Engineer: What is the target, and which designed protein do we start from? These are the two sequences.
Target sequence: MNPGKILVAQSQGIYIVKFLGDVRLNLCSTLDQYTDQMFADEFFKTVIIDLTETDCIDSTCLGQLAKISILYKEKYGQLPTIVSTRDDVNRILTSMGFDQVFYIVNELVSKVEYLEELPEQTVSEEQMKKQVLQAHKLLMDMNENNRDAFQDLVKSLEEN
Starting binder sequence: MRRLSPSLKRAVRRFAFRLARRLFRRVKDRVDDDEVIKEAIKEAREEAKEFAEEKSGEVSLSYIFLVVLTIFYDEIFDLRLFRRRR

The two are predicted to dock like this:
């Protein structure tokens, strides 16, 4: 599996966040910091999450995407967009209920030519644990199936 | 607060992936049995402890355990989804 990368572009308040390869919890802090920067931009209009070259995405990173949806809905009363063309990724998204918190489309983003890689953030082990816990609590709040799926994980991590 | 080298991060991920998949294969036919899952988690913690000791404390048990459990529960979630589609 290729290590995951996050590529970004923005123009006139339109943000593209593209995930490459095997996207796992080590990228969660990088994504979270960019999320904060994006929503702090006074010209922010929308965000498009591009998963078309994602090989695998874990529940921690999906929880961070749920945070983006929550923030966008709080600000604009609307759902942000995911572009996803792979059946295996689409199955994961649907299974966790992401079709109810994002507009999921299957078109390639043909307008974006210049993406820059976000450098990976280094965080403490304690901060990483807090981010993993937050991500899964957000997934649990989305629906009862997710709550059943992740409550034991959260309990195990909080006890240790 | 410690920062982990890229090579150590990769070593932890490799170890955690192998362990989580091994534990998942053992429990996959009994994932609704709380005692089977508890036993798997106990083994995950013990194996993570041994790995941490082999790395001379350069990575904590808590971090390794975190990585193992997130992979393990993602596998269980995918299995439960597969069964519901049937």
């Amino acid at each position: 599996m290729n290590p995951g990368k996050i590529l970004v572009a923005q123009s006139q308040g339109i943000y593209i966040v593209k995930f490459l390869g095997d996207v796992r919890l080590n990228l969660c802090s990088t994504l979270d910091q960019y999320t904060d920067q994006m929503f702090a931009d006074e010209f922010f209009k929308t965000v498009i999450i591009d998963l078309t070259e994602t090989d695998c995405i874990d529940s921690t990173c999906l929880g961070q995407l749920a945070k983006i949806s929550i923030l966008y809905k709080e600000k604009y009363g609307q759902l942000p967009t995911i572009v996803s063309t792979r059946d295996d990724v689409n199955r994961i998204l649907t299974s966790m209920g992401f079709d109810q918190v994002f507009y999921i489309v299957n078109e390639l983003v043909s307008k974006v030519e210049y993406l820059e890689e976000l450098p990976e953030q280094t965080v403490s082990e304690e901060q990483m644990k807090k981010q993993v816990l937050q991500a899964h609590k957000l997934l649990m709040d989305m629906n009862e199936n997710n709550r059943d799926a992740f409550q034991d994980l959260v309990k195990s991590l909080e006890e240790n | 607060m410690r920062r982990l080298s890229p090579s150590l991060k990769r070593a932890v991920r490799r170890f955690a992936f192998r362990l989580a998949r091994r534990l998942f294969r053992r429990v996959k036919d009994r994932v609704d049995d709380d005692e089977v899952i508890k036993e798997a988690i106990k083994e995950a913690r013990e194996e993570a402890k041994e790995f941490a000791e082999e790395k001379s404390g350069e990575v904590s048990l808590s971090y390794i355990f975190l990585v193992v459990l997130t992979i393990f529960y993602d596998e269980i979630f995918d299995l439960r989804l597969f069964r519901r589609r049937r």

Analyst: The target is an anti-anti-sigma regulatory factor from Gammaproteobacteria, a protein that counteracts an anti-sigma factor. The binder is an 86-residue minibinder. Both the structures and the shifts in binding discussed here are computed by a model that judges predicted interfaces; none is measured.

Engineer: What does the site look like?

Analyst: It is mostly helical and chemically mixed. The target offers greasy side chains, including Met96, Val132, Phe150, Leu153 and Leu157. Around them lie charged and polar ones, such as Arg24, Asp58, Glu120, Glu125 and Lys129, and a loop runs through Thr122, Val123 and Ser124. The model cannot place the starting binder with confidence, so its contacts are unknown.

Engineer: Take K9M first, in the binder's helix 1. What does this replacement do?

Analyst: It is predicted to boost binding, by a plain margin, and becomes the current lead. Lys9 has no reliable contacts to compare. Met9 lightly meets the target's Asn26, Glu120 and Met128. An uncharged, flexible side chain may suit Met128 better than lysine does, but contacts this light explain little.

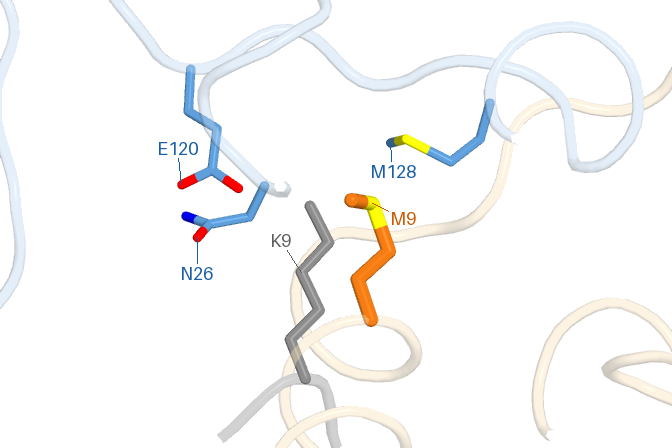
K9M in close-up, with the old side chain gray, the new one orange and the target's Asn26, Glu120 and Met128 blue. Throughout, dashed lines are the polar contacts of just the one model drawn; the text goes by what most predictions agree on, which may be fewer bonds.

Engineer: Now D74E and F77E together, both in helix 3.

Analyst: This candidate is strongly disfavored by the calculation, so K9M alone stays in front. In the lead, Asp74 hydrogen-bonds to the side chain and backbone of the target's Ser59, despite sitting near the like-charged Asp58. Phe77 nestles against Met96, Ala149 and Phe150. The model finds no dependable placement for the double variant. A charged glutamate probably fits poorly among those greasy neighbors, though the pair cannot be separated.

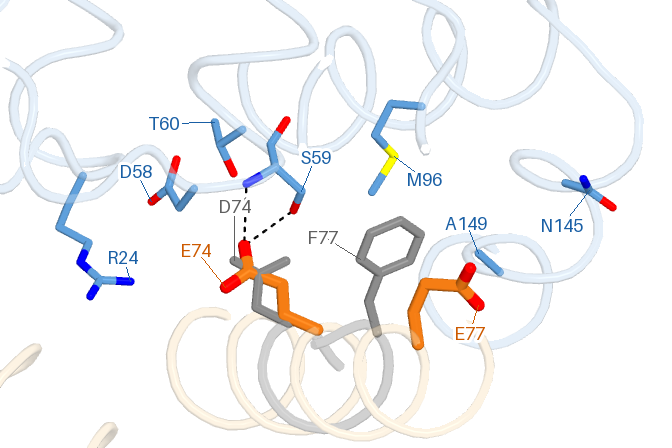
D74E and F77E, shown with the target's Arg24, Asp58, Ser59, Thr60, Met96, Asn145 and Ala149.

Engineer: What about Y73N, also in helix 3?

Analyst: The predicted effect is negative, and large; the lead is unchanged. Tyr73 rests on the target's Asp152 and Leu153, while the variant has no trustworthy pose. Asparagine is smaller and lacks the aromatic ring, so it likely leaves Leu153 poorly covered. This replacement stands alone, so the loss belongs to it.

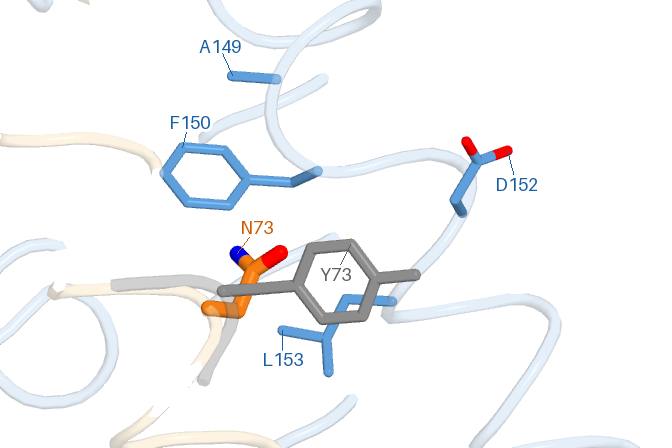
Y73N, shown with the target's Ala149, Phe150, Asp152 and Leu153.

Engineer: Next come F65P and L66A, neighbors in helix 3.

Analyst: Together they are expected to hurt binding badly, and the candidate is dropped. Phe65 only grazes Ser156 and Asn160, whereas Leu66 lies against Lys129, Val132 and Leu157. The predicted complex is no longer well defined. Proline tends to disrupt a helix, which may matter more than the light contacts of Phe65, but the trial cannot divide the blame.

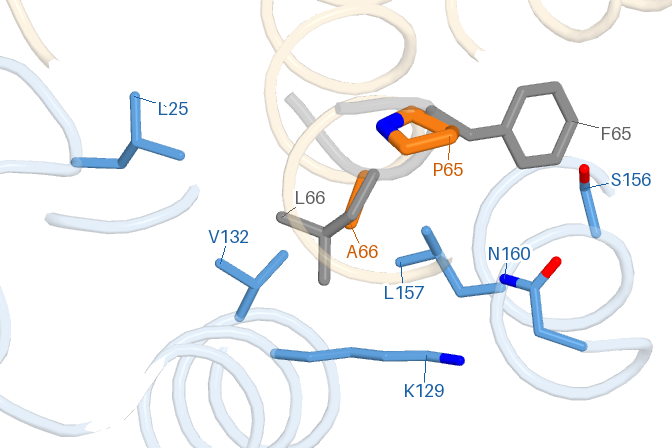
F65P and L66A, shown with the target's Leu25, Lys129, Val132, Ser156, Leu157 and Asn160.

Engineer: And R45F in helix 2 with F77N in helix 3?

Analyst: This pair is predicted to be deleterious, again by a large margin, so the lead holds. Arg45 has only a slight contact with Asn160, while Phe77 fills the space by Met96, Ala149 and Phe150. No confident arrangement survives to show what replaces them. Polar asparagine would probably cover that greasy patch poorly, though R45F could contribute too.

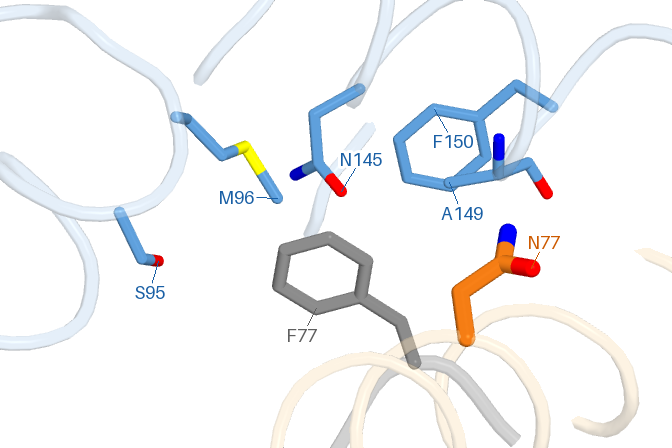
F77N laid onto the earlier design's pose, shown with the target's Ser95, Met96, Asn145, Ala149 and Phe150.

Engineer: Try R2A in the N-terminal loop and Y63W in helix 3.

Analyst: The calculation disfavors the combination, plainly rather than drastically, and it is not kept. Arg2 lightly meets Ser124 and Glu125; Tyr63 sits against Glu125 and Met128. The variant's pose is unreliable. Alanine removes a positive charge near Glu125, and tryptophan is bulkier than tyrosine; either could be the problem.

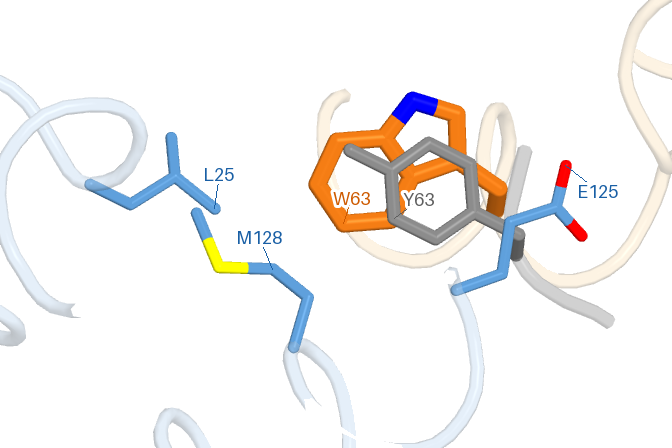
Y63W, shown with the target's Leu25, Glu125 and Met128.

Engineer: How do R3S, in the same loop, and L69P, in helix 3, fare?

Analyst: Binding is predicted to diminish greatly, and the lead stays put. Arg3 hydrogen-bonds to the backbone of Thr122 and lies against that residue, while Leu69 makes only passing contact with Leu153, Ser156 and Leu157. The model cannot settle on a pose for the variant. A proline within helix 3 is a likely culprit, but the shorter serine came with it.

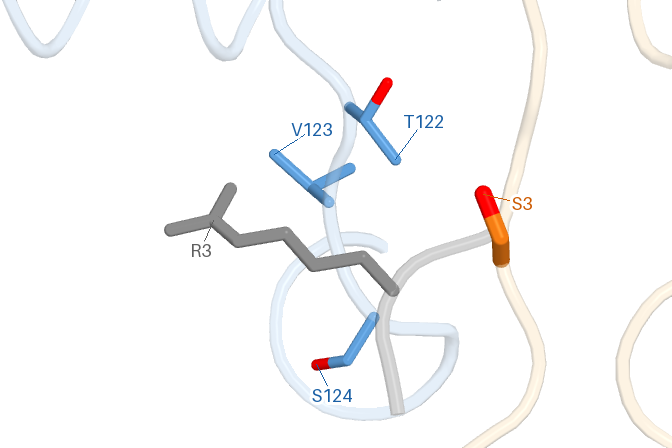
R3S, shown with the target's Thr122, Val123 and Ser124.

Engineer: Here is F65S by itself.

Analyst: It is predicted to be neutral, so the lead does not change. Phe65's slight touch on Ser156 and Asn160 disappears, and Ser65 has no lasting contact with the target. Elsewhere, Asp74 now lies against Ser59. Little was resting on the phenylalanine, which would explain why losing it costs so little.

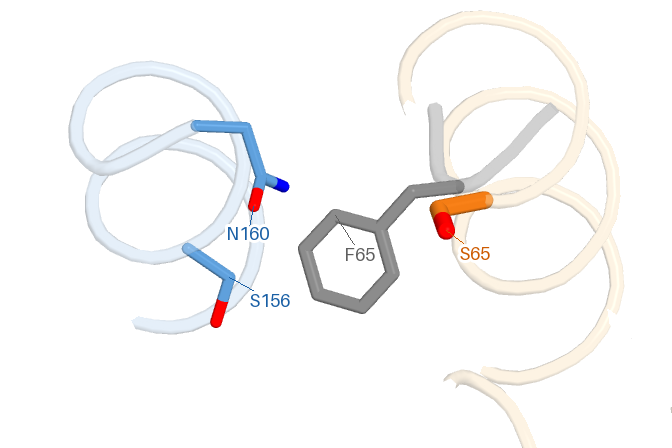
F65S, shown with the target's Ser156 and Asn160.

Engineer: And R85S, in the C-terminal loop?

Analyst: The calculation sees essentially no difference, and the lead remains. Arg85 leans on the target's Arg91, a residue of the same charge, and Ser85 lets go of it. The lost contact and the relieved repulsion may roughly cancel.

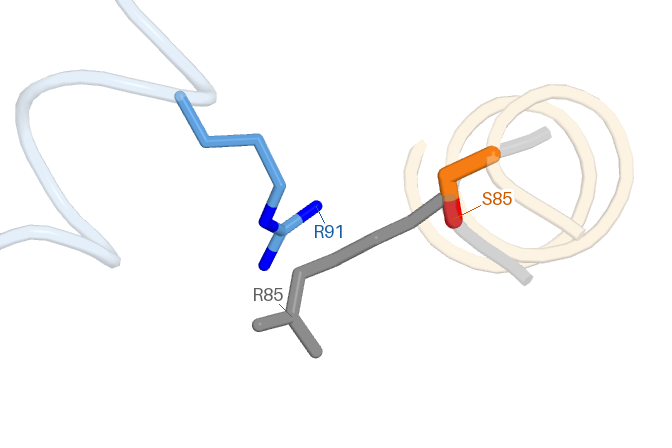
R85S, shown with the target's Arg91.

Engineer: Then L66N, on its own this time.

Analyst: The predicted effect is close to nil, and the candidate is not carried forward. Leu66 covers Lys129, Val132 and Leu157. Asn66 keeps only Leu157 but gains a hydrogen bond to Asn160, and binder residues Arg2 and Pro6 pick up contacts with Glu125 and Glu120. Those gains may offset the lost greasy contact.

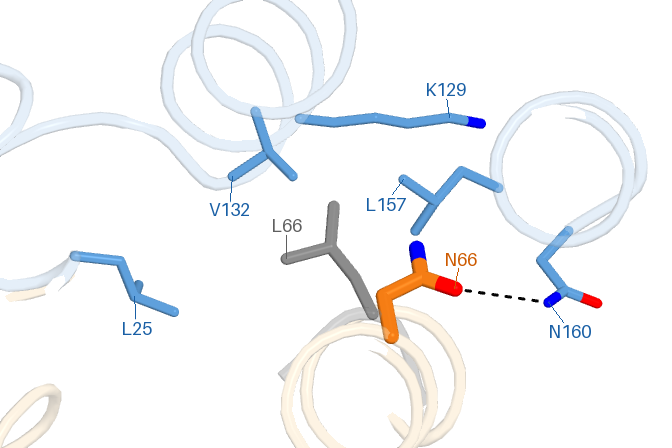
L66N, shown with the target's Leu25, Lys129, Val132, Leu157 and Asn160.

Engineer: What if Y63F and T70V go in together, both in helix 3?

Analyst: The pair is predicted to boost binding by a large margin and is carried forward, making a new lead with K9M. Phe63 keeps Tyr63's contacts with Glu125 and Met128 but drops the hydroxyl. Val70 retains Leu153 and adds His136. Arg2 also forms a salt bridge with Glu125, while Arg3 loses its packing on Thr122. Both replacements make the surface greasier, which plausibly suits Met128 and Leu153, but their shares are unknown.

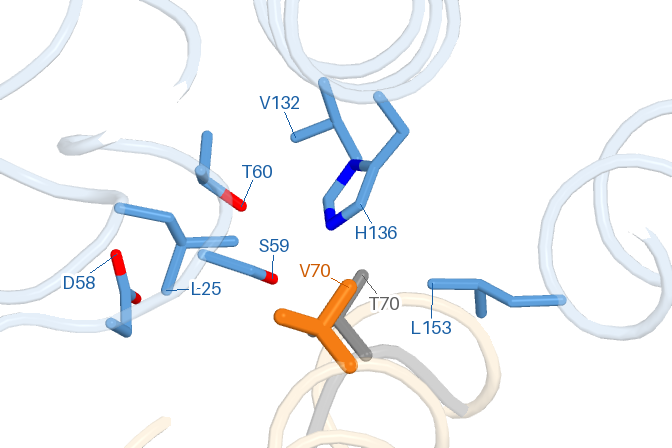
T70V, shown with the target's Leu25, Asp58, Ser59, Thr60, Val132, His136 and Leu153.

Engineer: On that lead, consider L66D and L81I in helix 3.

Analyst: Together they are predicted to be neutral, so the lead stands. Asp66 gives up Val132, keeps Lys129 and Leu157, and gains a salt bridge with Lys129 and a hydrogen bond to Asn160. Ile81 keeps Leu81's contact with Ser95 and adds Arg91 and Ile92. Against that, Arg2's salt bridge with Glu125 and Val70's contact with His136 vanish. Gains and losses seem to balance.

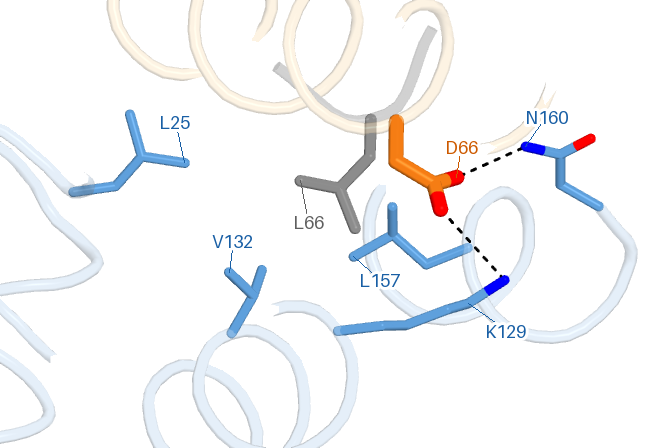
L66D, shown with the target's Leu25, Lys129, Val132, Leu157 and Asn160.

Engineer: Now S60D, in the loop before helix 3, plus L81K.

Analyst: This candidate is expected to hurt binding, by a plain margin, and is set aside. Ser60 hydrogen-bonds to Glu125 through both its side chain and its backbone. Asp60 keeps only the backbone bond and puts a like charge beside Glu125, a probable source of repulsion. Lys81 still lies on Ser95 and adds Asn145 and a hydrogen bond to Ser95's backbone, so its own contacts show no obvious fault. Its share remains unresolved.

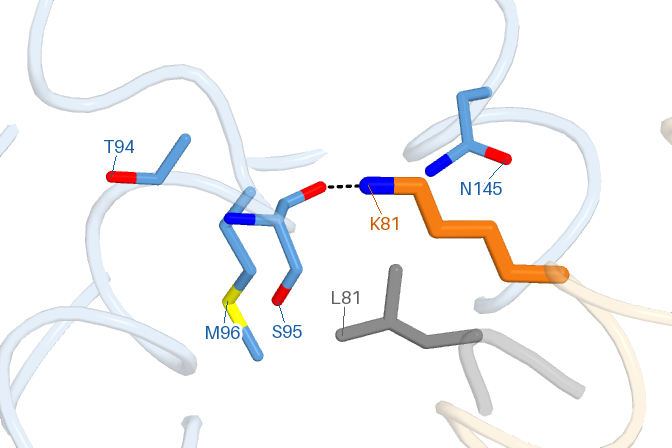
L81K, with the old binder laid onto the new pose, shown with the target's Thr94, Ser95, Met96 and Asn145.

Engineer: How about V67N, in helix 3?

Analyst: The calculation comes down heavily against it, and the lead is kept. Val67 sits snugly on the target's Leu25, which Asn67 only skims. Arg2's salt bridge with Glu125 and Arg13's contact with Arg24 are lost as well. Swapping a greasy side chain for a polar one beside leucine is a reasonable explanation, and no second replacement clouds it.

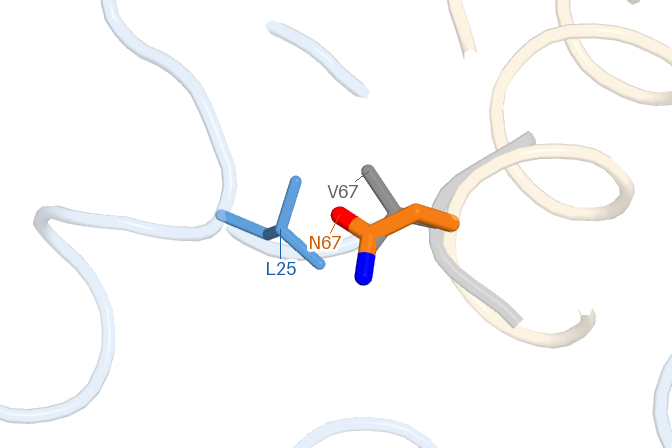
V67N, shown with the target's Leu25.

Engineer: And R3E, back in the N-terminal loop?

Analyst: Predicted binding hardly moves, so the lead is unchanged. Arg3's hydrogen bond to the backbone of Thr122 goes, but Glu3 lies against Thr122 instead. Arg2's salt bridge with Glu125 and Pro6's contact with Thr122 are also lost. The contacts alone would suggest a penalty, so they do not explain the result.

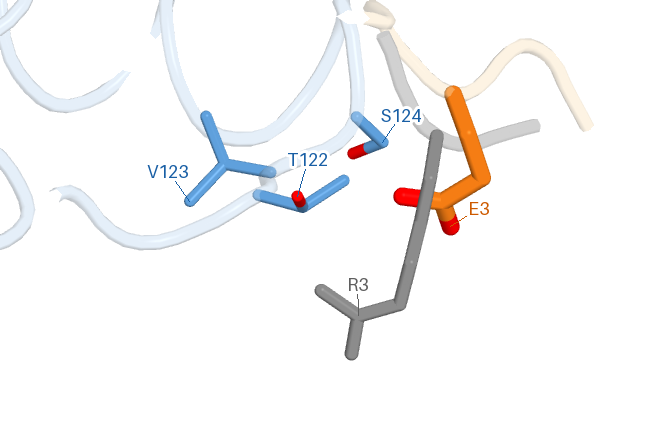
R3E, shown with the target's Thr122, Val123 and Ser124.

Engineer: Next, L4V, one position along.

Analyst: It is favored by the calculation, by a plain margin, and joins the lead. Val4 keeps both of Leu4's contacts: the backbone-to-backbone hydrogen bond with Val123 and the packing against Glu125. Nearby, Arg3 regains Thr122 and Pro6 reaches Glu120 and Gln121, while Arg2's salt bridge with Glu125 is lost. Valine's smaller side chain may let the loop settle better, but the contacts do not prove it.

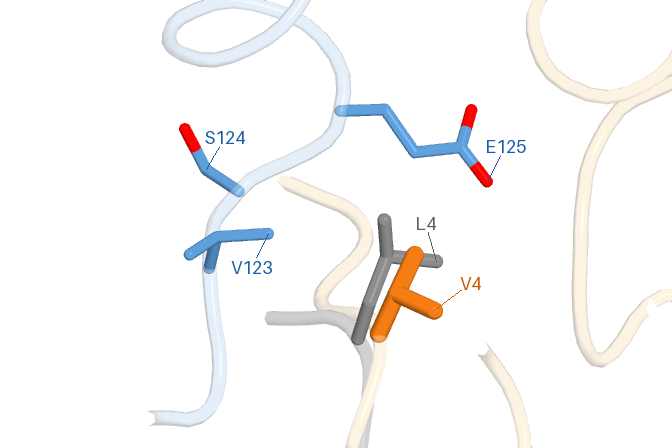
L4V, shown with the target's Val123, Ser124 and Glu125.

Engineer: With every candidate considered, which design is best?

Analyst: The one combining K9M, Y63F, T70V and L4V. It is predicted to bind far better than the start, and the model now places it with confidence.
Final binder sequence: MRRVSPSLMRAVRRFAFRLARRLFRRVKDRVDDDEVIKEAIKEAREEAKEFAEEKSGEVSLSFIFLVVLVIFYDEIFDLRLFRRRR

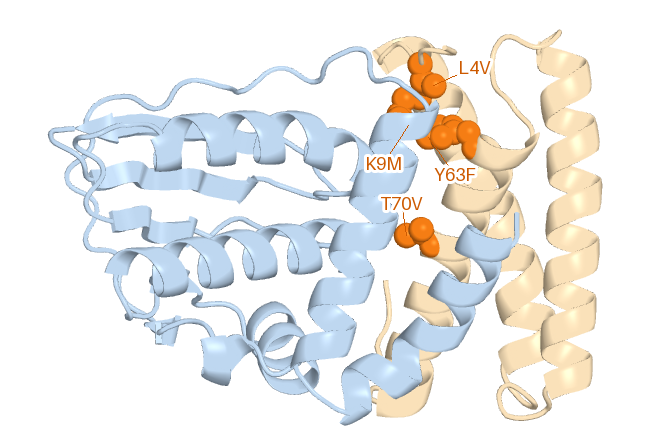
The whole final complex, with the target pale blue, the binder pale orange and the side chains that differ from the start as orange spheres.

Engineer: What does this target want from a binder?

Analyst: Above all, the predictions favor a greasy, partly aromatic face on helix 3. Tyr73 should stay aromatic against Asp152 and Leu153, and Val67 should stay greasy against Leu25; asparagine at either position is costly by itself. Phe77 appears to need its ring among Met96, Ala149 and Phe150, since both polar versions fail, though each came with a partner. Phenylalanine at 63 and valine at 70 look favorable as a pair.

At the N-terminus, the loop pairs its backbone with Val123 and Glu125, and valine at position 4 is preferred to leucine. Methionine at position 9 is preferred to lysine. Ser60 is worth keeping for its bonds to Glu125, with the caveat that S60D was tried only alongside L81K.

Some positions are forgiving. Phe65 and Arg85 each tolerate serine, Arg3 tolerates glutamate, and Leu66 tolerates asparagine and, alongside L81I, aspartate, where polar contacts with Lys129 or Asn160 can stand in for greasy ones.

What to avoid is polar side chains facing the greasy patches, extra negative charge beside Glu125 and, more tentatively, proline within helix 3, which appears only in failing pairs. Whether the final design truly binds remains unknown.